Nanobody variants against an XRE family antidote protein

The target was the XRE family plasmid maintenance system antidote protein from Burkholderiaceae.

Target sequence: MAQMFNPPHPGAALREDILPALGLSVTEAAEQLGVSRVALSRVLNEHAAISPEMALRLEAWLGVERGGRADVWLAEQRAYDLWQARQRGVSDVQRAPLEPEHA

Starting nanobody, numbered sequentially along the chain: EVQLVESGGGVVQPGGSLRLSCAASGFTRSIFAMYWYRQAAGIERELIASILGRTITYYVDSVKGRFTISRDNSENTMYLQMNSLRAEDTGLYYCAAAARTPSGRVKVYWGQGTLVTVSS

The two are predicted to dock like this:
Amino acid sequence: MAQMFNPPHPGAALREDILPALGLSVTEAAEQLGVSRVALSRVLNEHAAISPEMALRLEAWLGVERGGRADVWLAEQRAYDLWQARQRGVSDVQRAPLEPEHA
Amino acid sequence: EVQLVESGGGVVQPGGSLRLSCAASGFTRSIFAMYWYRQAAGIERELIASILGRTITYYVDSVKGRFTISRDNSENTMYLQMNSLRAEDTGLYYCAAAARTPSGRVKVYWGQGTLVTVSS
């Protein structure tokens, strides 16, 4: 089954899978990515989204040839964010009066 | 000794399905990423799908929506579910894995390939 139900935050993959497999501490990974330890820690703990800039840093860090493409990181983050937003829902939205064509 | 062994290849009709497996053995450290590559006759080997860690997947446009990569962490086995197969999917399918060597460098290891033939 694809990741279309309760998709994980992509920071979890960095925390649980990627940093351990590379043998890096959060401090070492932050240095390699060129970000503060705090900024990276917030992503790893799912308190911040992977921004477009962070996605580009991850791509440069891992290399596209190893599957670290920026668009993949952003797609995973978008899937997480949208699913979370759907659980909260929205209110006070009026249906737009769309009658785009008259016969 | 590090080994990647593909299996599950075969002959299938257009529109059919196959499930490829890649069994990884001999790795003393965690596998960072795993990949499926495909090589048709006369063409360079091309990446078709990858999985970083357990969850970060990528597919080239030609297989997106038809192929699904997944990974079983407990057995270090990766799978490629191939649905809606087409004649142009015919080729030799290779598994690859990226992992740290004892010296700490990341190296890519390759399997021997498994043949998929899509023909009527």

All structures and outcomes here were computed, so the rankings reflect predicted rather than measured binding.

1. The first round combined F32T in CDR1 with S50H in CDR2. Binder F32 had rested against target I18, L22, L62 and R66, while S50 had grazed target G67. The variant ranked far worse, with no reliable pose, and the start remained the working design. Threonine may have been too small for this largely hydrophobic patch, or histidine too bulky near the target loop.

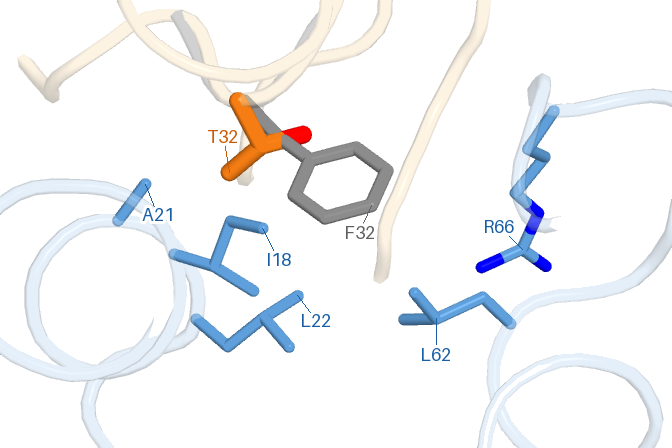
F32T is overlaid on the earlier pose, with the old side chain gray, the new one orange and target I18, L22, L62 and R66 blue. Here and below, any dashes link polar atoms that lie close in one sampled model; the text counts only contacts that most of the models share.

2. Y35P in CDR1 accompanied L52V and I56N in CDR2. Y35 had hydrogen-bonded to the backbone of target R66, L52 had touched target I18 and G67, and I56 had covered target P10, A13, W73 and E76. Predicted binding was greatly reduced, and the set was dropped. No dependable complex emerged. Proline could have distorted its strand, while the other substitutions removed nonpolar surface.

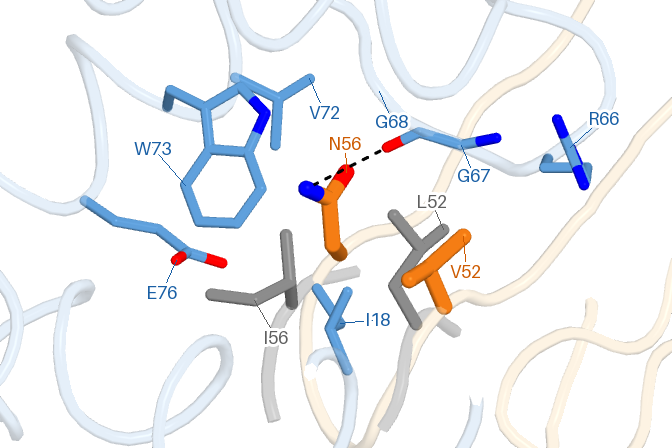
L52V and I56N are shown with target I18, G67, W73 and E76.

3. F32Y was paired with V106I in CDR3. F32 had contacted target I18, L22, L62 and R66, and V106 had also met that arginine. The pair ranked better and became the working design. Y32 kept the hydrophobic contacts but left target R66, I106 lay against target L22, and binder R100 gained target G23. Fuller packing around target L22 may have helped, though neither substitution was isolated.

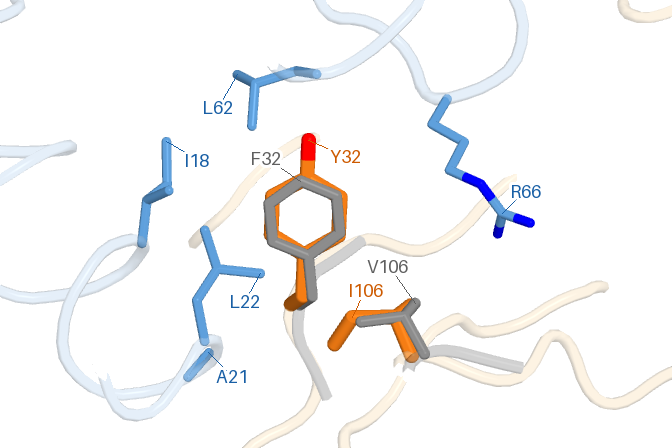
F32Y and V106I appear beside target I18, L22, L62 and R66.

4. R29S and Y32F were both made in CDR1. R29 had no persistent target contact, whereas Y32 had touched target I18, L22 and L62. Predicted affinity fell, and neither was kept. S29 also made no lasting contact, and F32 retained the tyrosine's partners while adding target R66. The contacts did not explain the decline.

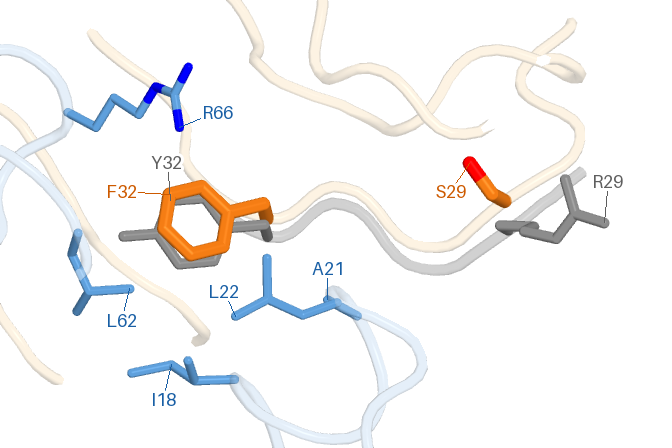
Y32F and R29S are drawn with target I18, L22, L62 and R66.

5. This round introduced A33Q in CDR1 with L52F and R54Q in CDR2. A33 had brushed target R66, L52 had met target I18 and G67, and R54 had formed salt bridges with target E16 and D17. The calculation strongly disfavored the set, which was discarded. Without a trustworthy pose, lost charge pairing and crowding by the larger residues were both possible causes.

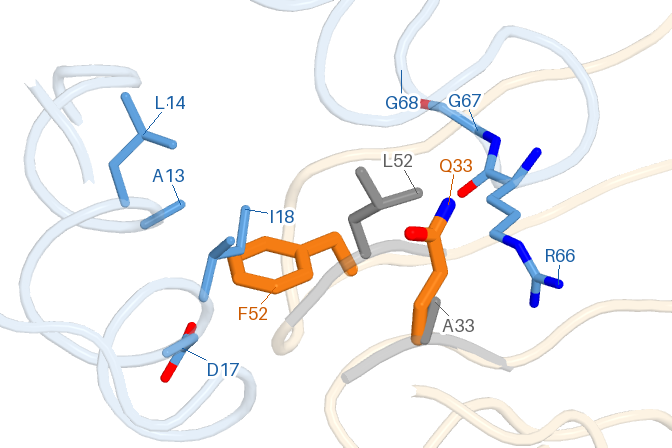
L52F and A33Q are overlaid on the earlier pose near target I18, R66 and G67.

6. Y35L was combined with the CDR2 substitutions G53R and Y58L. Y35 had bonded to the backbone of target R66, G53 had skimmed target D17 and I18, and Y58 had lain against target R69 and V72. Predicted affinity fell sharply, leaving the working design as it was. The binder could not be placed with confidence. It had lost aromatic surface, and arginine may not have fitted where glycine sat.

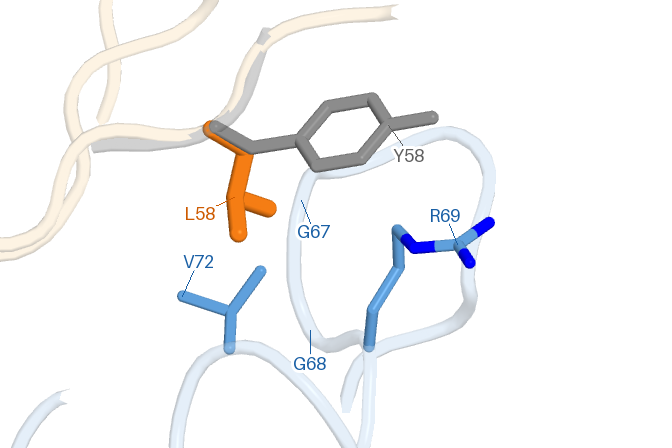
Y58L is superimposed on the earlier pose beside target G67, G68, R69 and V72.

7. Next came Y32F, I56L and, in CDR3, S103L. Y32 had touched target I18, L22 and L62, I56 had covered target P10, A13, W73 and E76, and S103 had no regular partner. The combination was predicted to be severely damaging and was set aside. No reliable pose was found. Leucine's different branching may have suited position 56 poorly, but its effect could not be separated from the others.

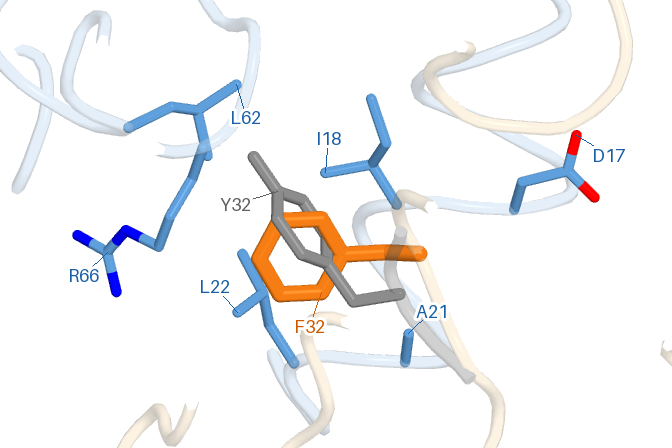
Y32F is shown among target I18, L22, L62 and R66.

8. R29S was joined by I106V and V108D in CDR3. Of the old residues, only I106 had a steady contact, with target L22. Predicted binding improved, and this became the working design. D108 formed a salt bridge with target R66, while V106 only grazed target L22 and R66 and S29 remained unengaged. New hydrogen bonds linked binder Y32 to target R66, framework Y37 to the backbone of target E65, and binder S50 to the backbone of target R66. Binder Y35 lost its backbone bond, and Y32 and L52 left target I18. Pairing the target arginine with an acid plausibly anchored its loop, although V108D was never tested alone.

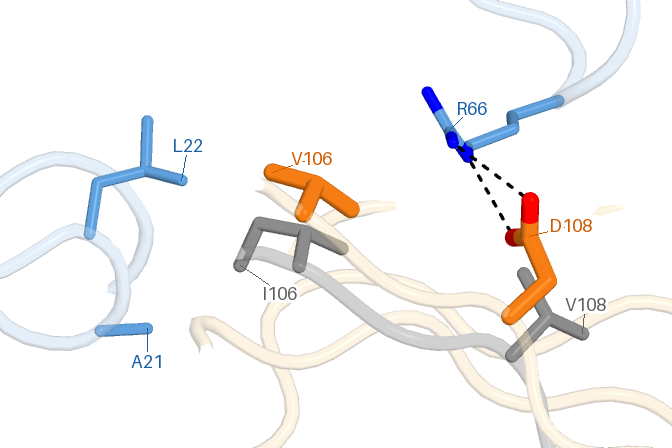
I106V and V108D appear with target A21, L22 and R66.

9. R54H and Y58N were tried together. R54 had paired with target E16 and D17, and Y58 had covered target G67, R69 and V72. The variant ranked far worse and was not retained. H54 hydrogen-bonded to target D17 but made no salt bridges, and N58 no longer reached target G67. The hydrogen bonds gained in round 8 vanished, although binder Y35 recovered its own and L52 touched target G67. Losing the charge and the broad ring may have shifted how the binder sat.

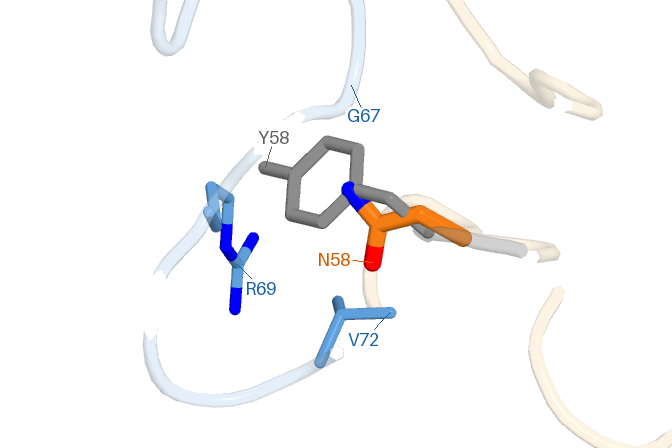
Y58N is drawn beside target G67, R69 and V72.

10. L52Y and G53F placed neighboring rings in CDR2. L52 had contacted target L62, and G53 had lightly touched target D17 and I18. Predicted binding dropped steeply, so the working design stood. The variant had no credible pose, perhaps because there was too little room beside the target helix.

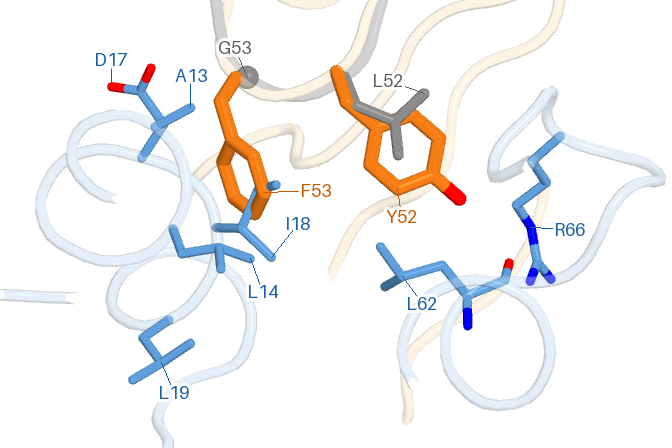
L52Y and G53F are overlaid on the earlier pose with target D17, I18 and L62.

11. The substitutions here were S50Q, G53N and D108I. S50 had bonded to the backbone of target R66 and D108 had paired with its charge, while G53 had skirted target D17 and I18. The set was heavily disfavored by the calculation and was dropped. Its placement was uncertain, but disrupted polar contacts around target R66 or crowding at binder position 53 could have been responsible.

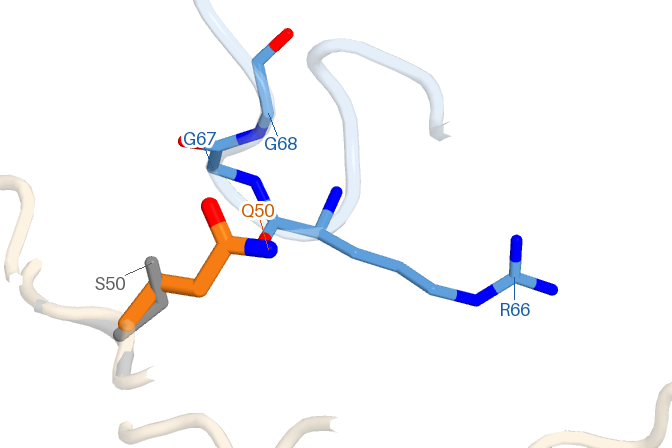
S50Q is set on the earlier pose beside target R66, G67 and G68.

12. G53Y was paired with R54N. G53 had made glancing contact with target D17 and I18, next to the salt bridges from R54 to target E16 and D17. This pair ranked far below the working design, which was retained. No convincing pose resulted. Added bulk and lost positive charge were again plausible, inseparable causes.

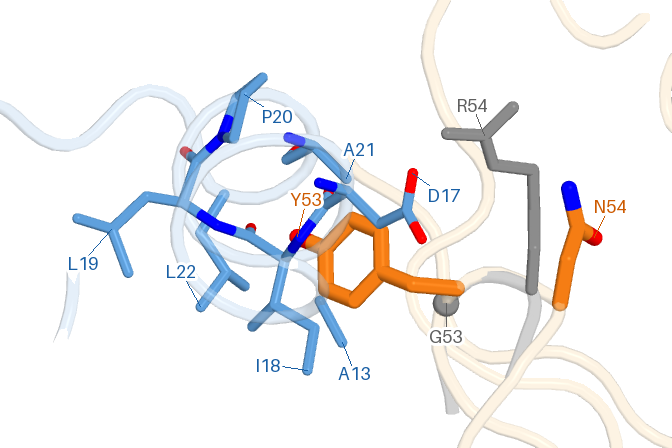
G53Y and R54N are superimposed on the earlier pose near target D17, I18 and A21.

13. Y35W, R54L and V106L altered each CDR. Y35 had leaned on target R66, R54 had paired with target E16 and D17, and V106 had brushed target L22 and R66. Predicted binding was reduced, and none was carried forward. W35 still met target R66 and L106 packed against target L22, but binder Y32 lost its hydrogen bond. L54 kept the backbone bond and packing with target D17 without the salt bridges, whose loss may have outweighed any added packing.

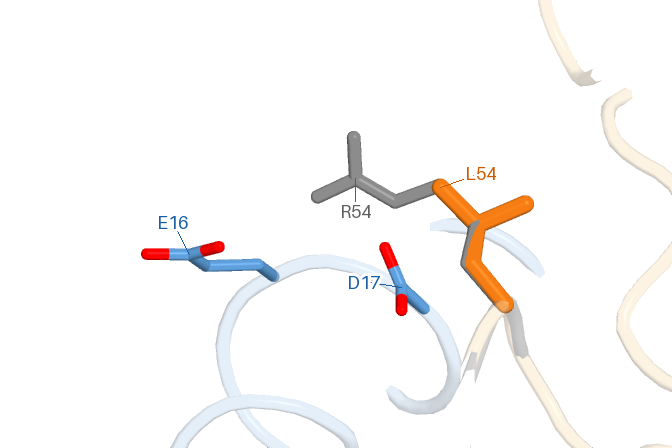
R54L is shown with target E16 and D17.

14. I56L was tested with R100G in CDR3. I56 had touched target P10, A13, W73 and E76, while R100 had lain along target L22 and G23 and bonded to that leucine's backbone. The pair ranked worse and was discarded. L56 exchanged target P10 for V72, G100 scarcely reached target A21, and binder L52 lost target L62. Either the shifted packing or the missing arginine could have mattered.

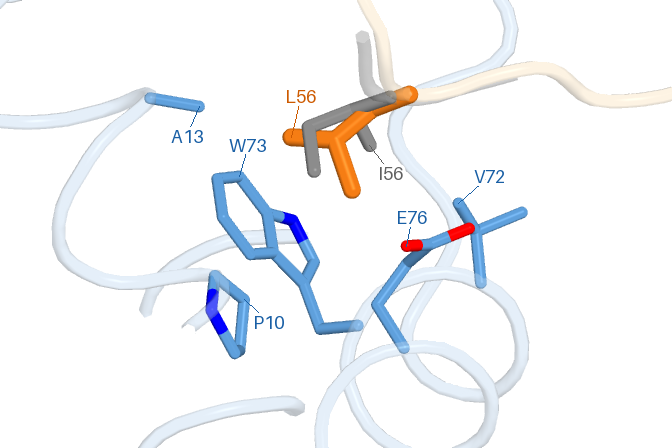
I56L appears among target P10, A13, V72, W73 and E76.

15. S30G and Y32F were made in CDR1. S30 had rested on target A21, and Y32 had contacted target L22 and L62 and hydrogen-bonded to target R66. Predicted affinity rose, making this the working design. G30 only grazed target A21, F32 packed against target L22, L62 and R66, and binder L52 moved from target L62 to W73. Since Y32F had also appeared in disfavored variants, any benefit probably depended on context, such as glycine's flexibility or the presence of binder D108.

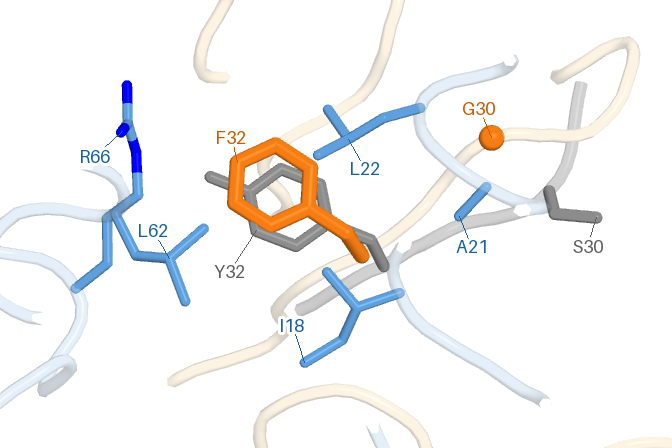
Y32F and S30G are drawn with target A21, L22, L62 and R66.

16. R100G was combined with R105T in CDR3. R100 had touched target L22 and bonded to its backbone, whereas R105 had no stable partner. Predicted binding was essentially unchanged, and the working design was kept. G100 just brushed target A21, and T105 made no lasting contact. R100 thus seemed dispensable here, tentatively pointing to I56L as the liability in round 14.

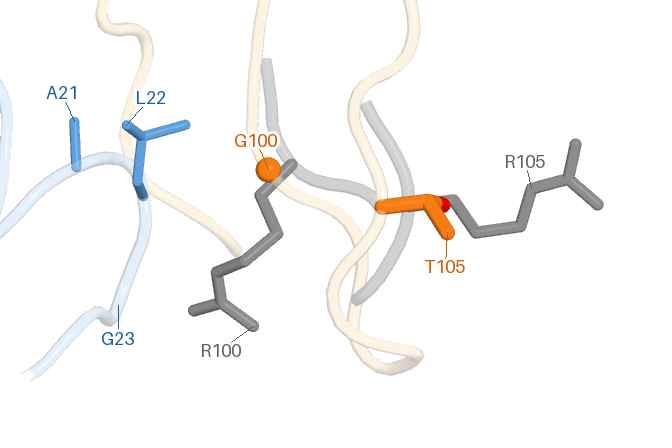
R100G and R105T are shown with target A21, L22 and G23.

The best design came from round 15 and differed from the start by R29S, S30G and V108D. It ranked far better than the start and had a confidently predicted interface.

Final sequence: EVQLVESGGGVVQPGGSLRLSCAASGFTSGIFAMYWYRQAAGIERELIASILGRTITYYVDSVKGRFTISRDNSENTMYLQMNSLRAEDTGLYYCAAAARTPSGRVKDYWGQGTLVTVSS

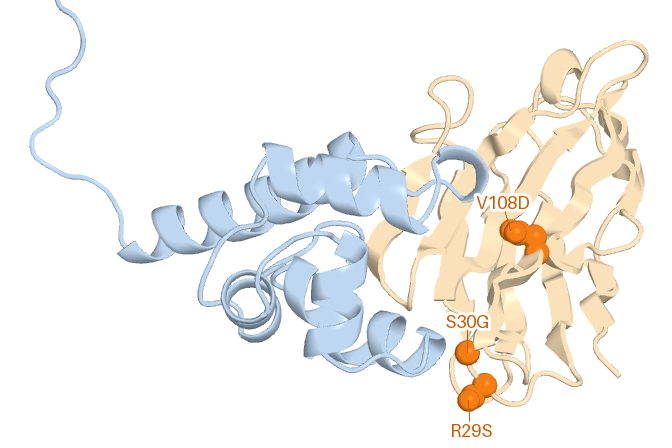
The whole final complex is shown with the target pale blue, the binder pale orange and the side chains that differ from the start as orange spheres.

Overall, the predictions favored complementary charges around a hydrophobic center. Binder R54 paired with target E16 and D17, and binder D108 with target R66, while the hydroxyls of binder Y37 and S50 bonded to the target backbone at E65 and R66. The favored packing came from an aromatic ring at binder position 32 against target L22 and L62, leucine at 52 and isoleucine at 56 around target W73, and tyrosines at 35 and 58 against target R66, R69 and V72. The binder arginines at 100 and 105 appeared optional.

The calculations disfavored every variant that replaced binder G53 or R54, enlarged S50, or altered Y35, L52, I56 or Y58. Those substitutions always came with others, so individual costs remained inferences, but the pattern argued against crowding CDR2, removing its positive charge or reshaping its hydrophobic side chains.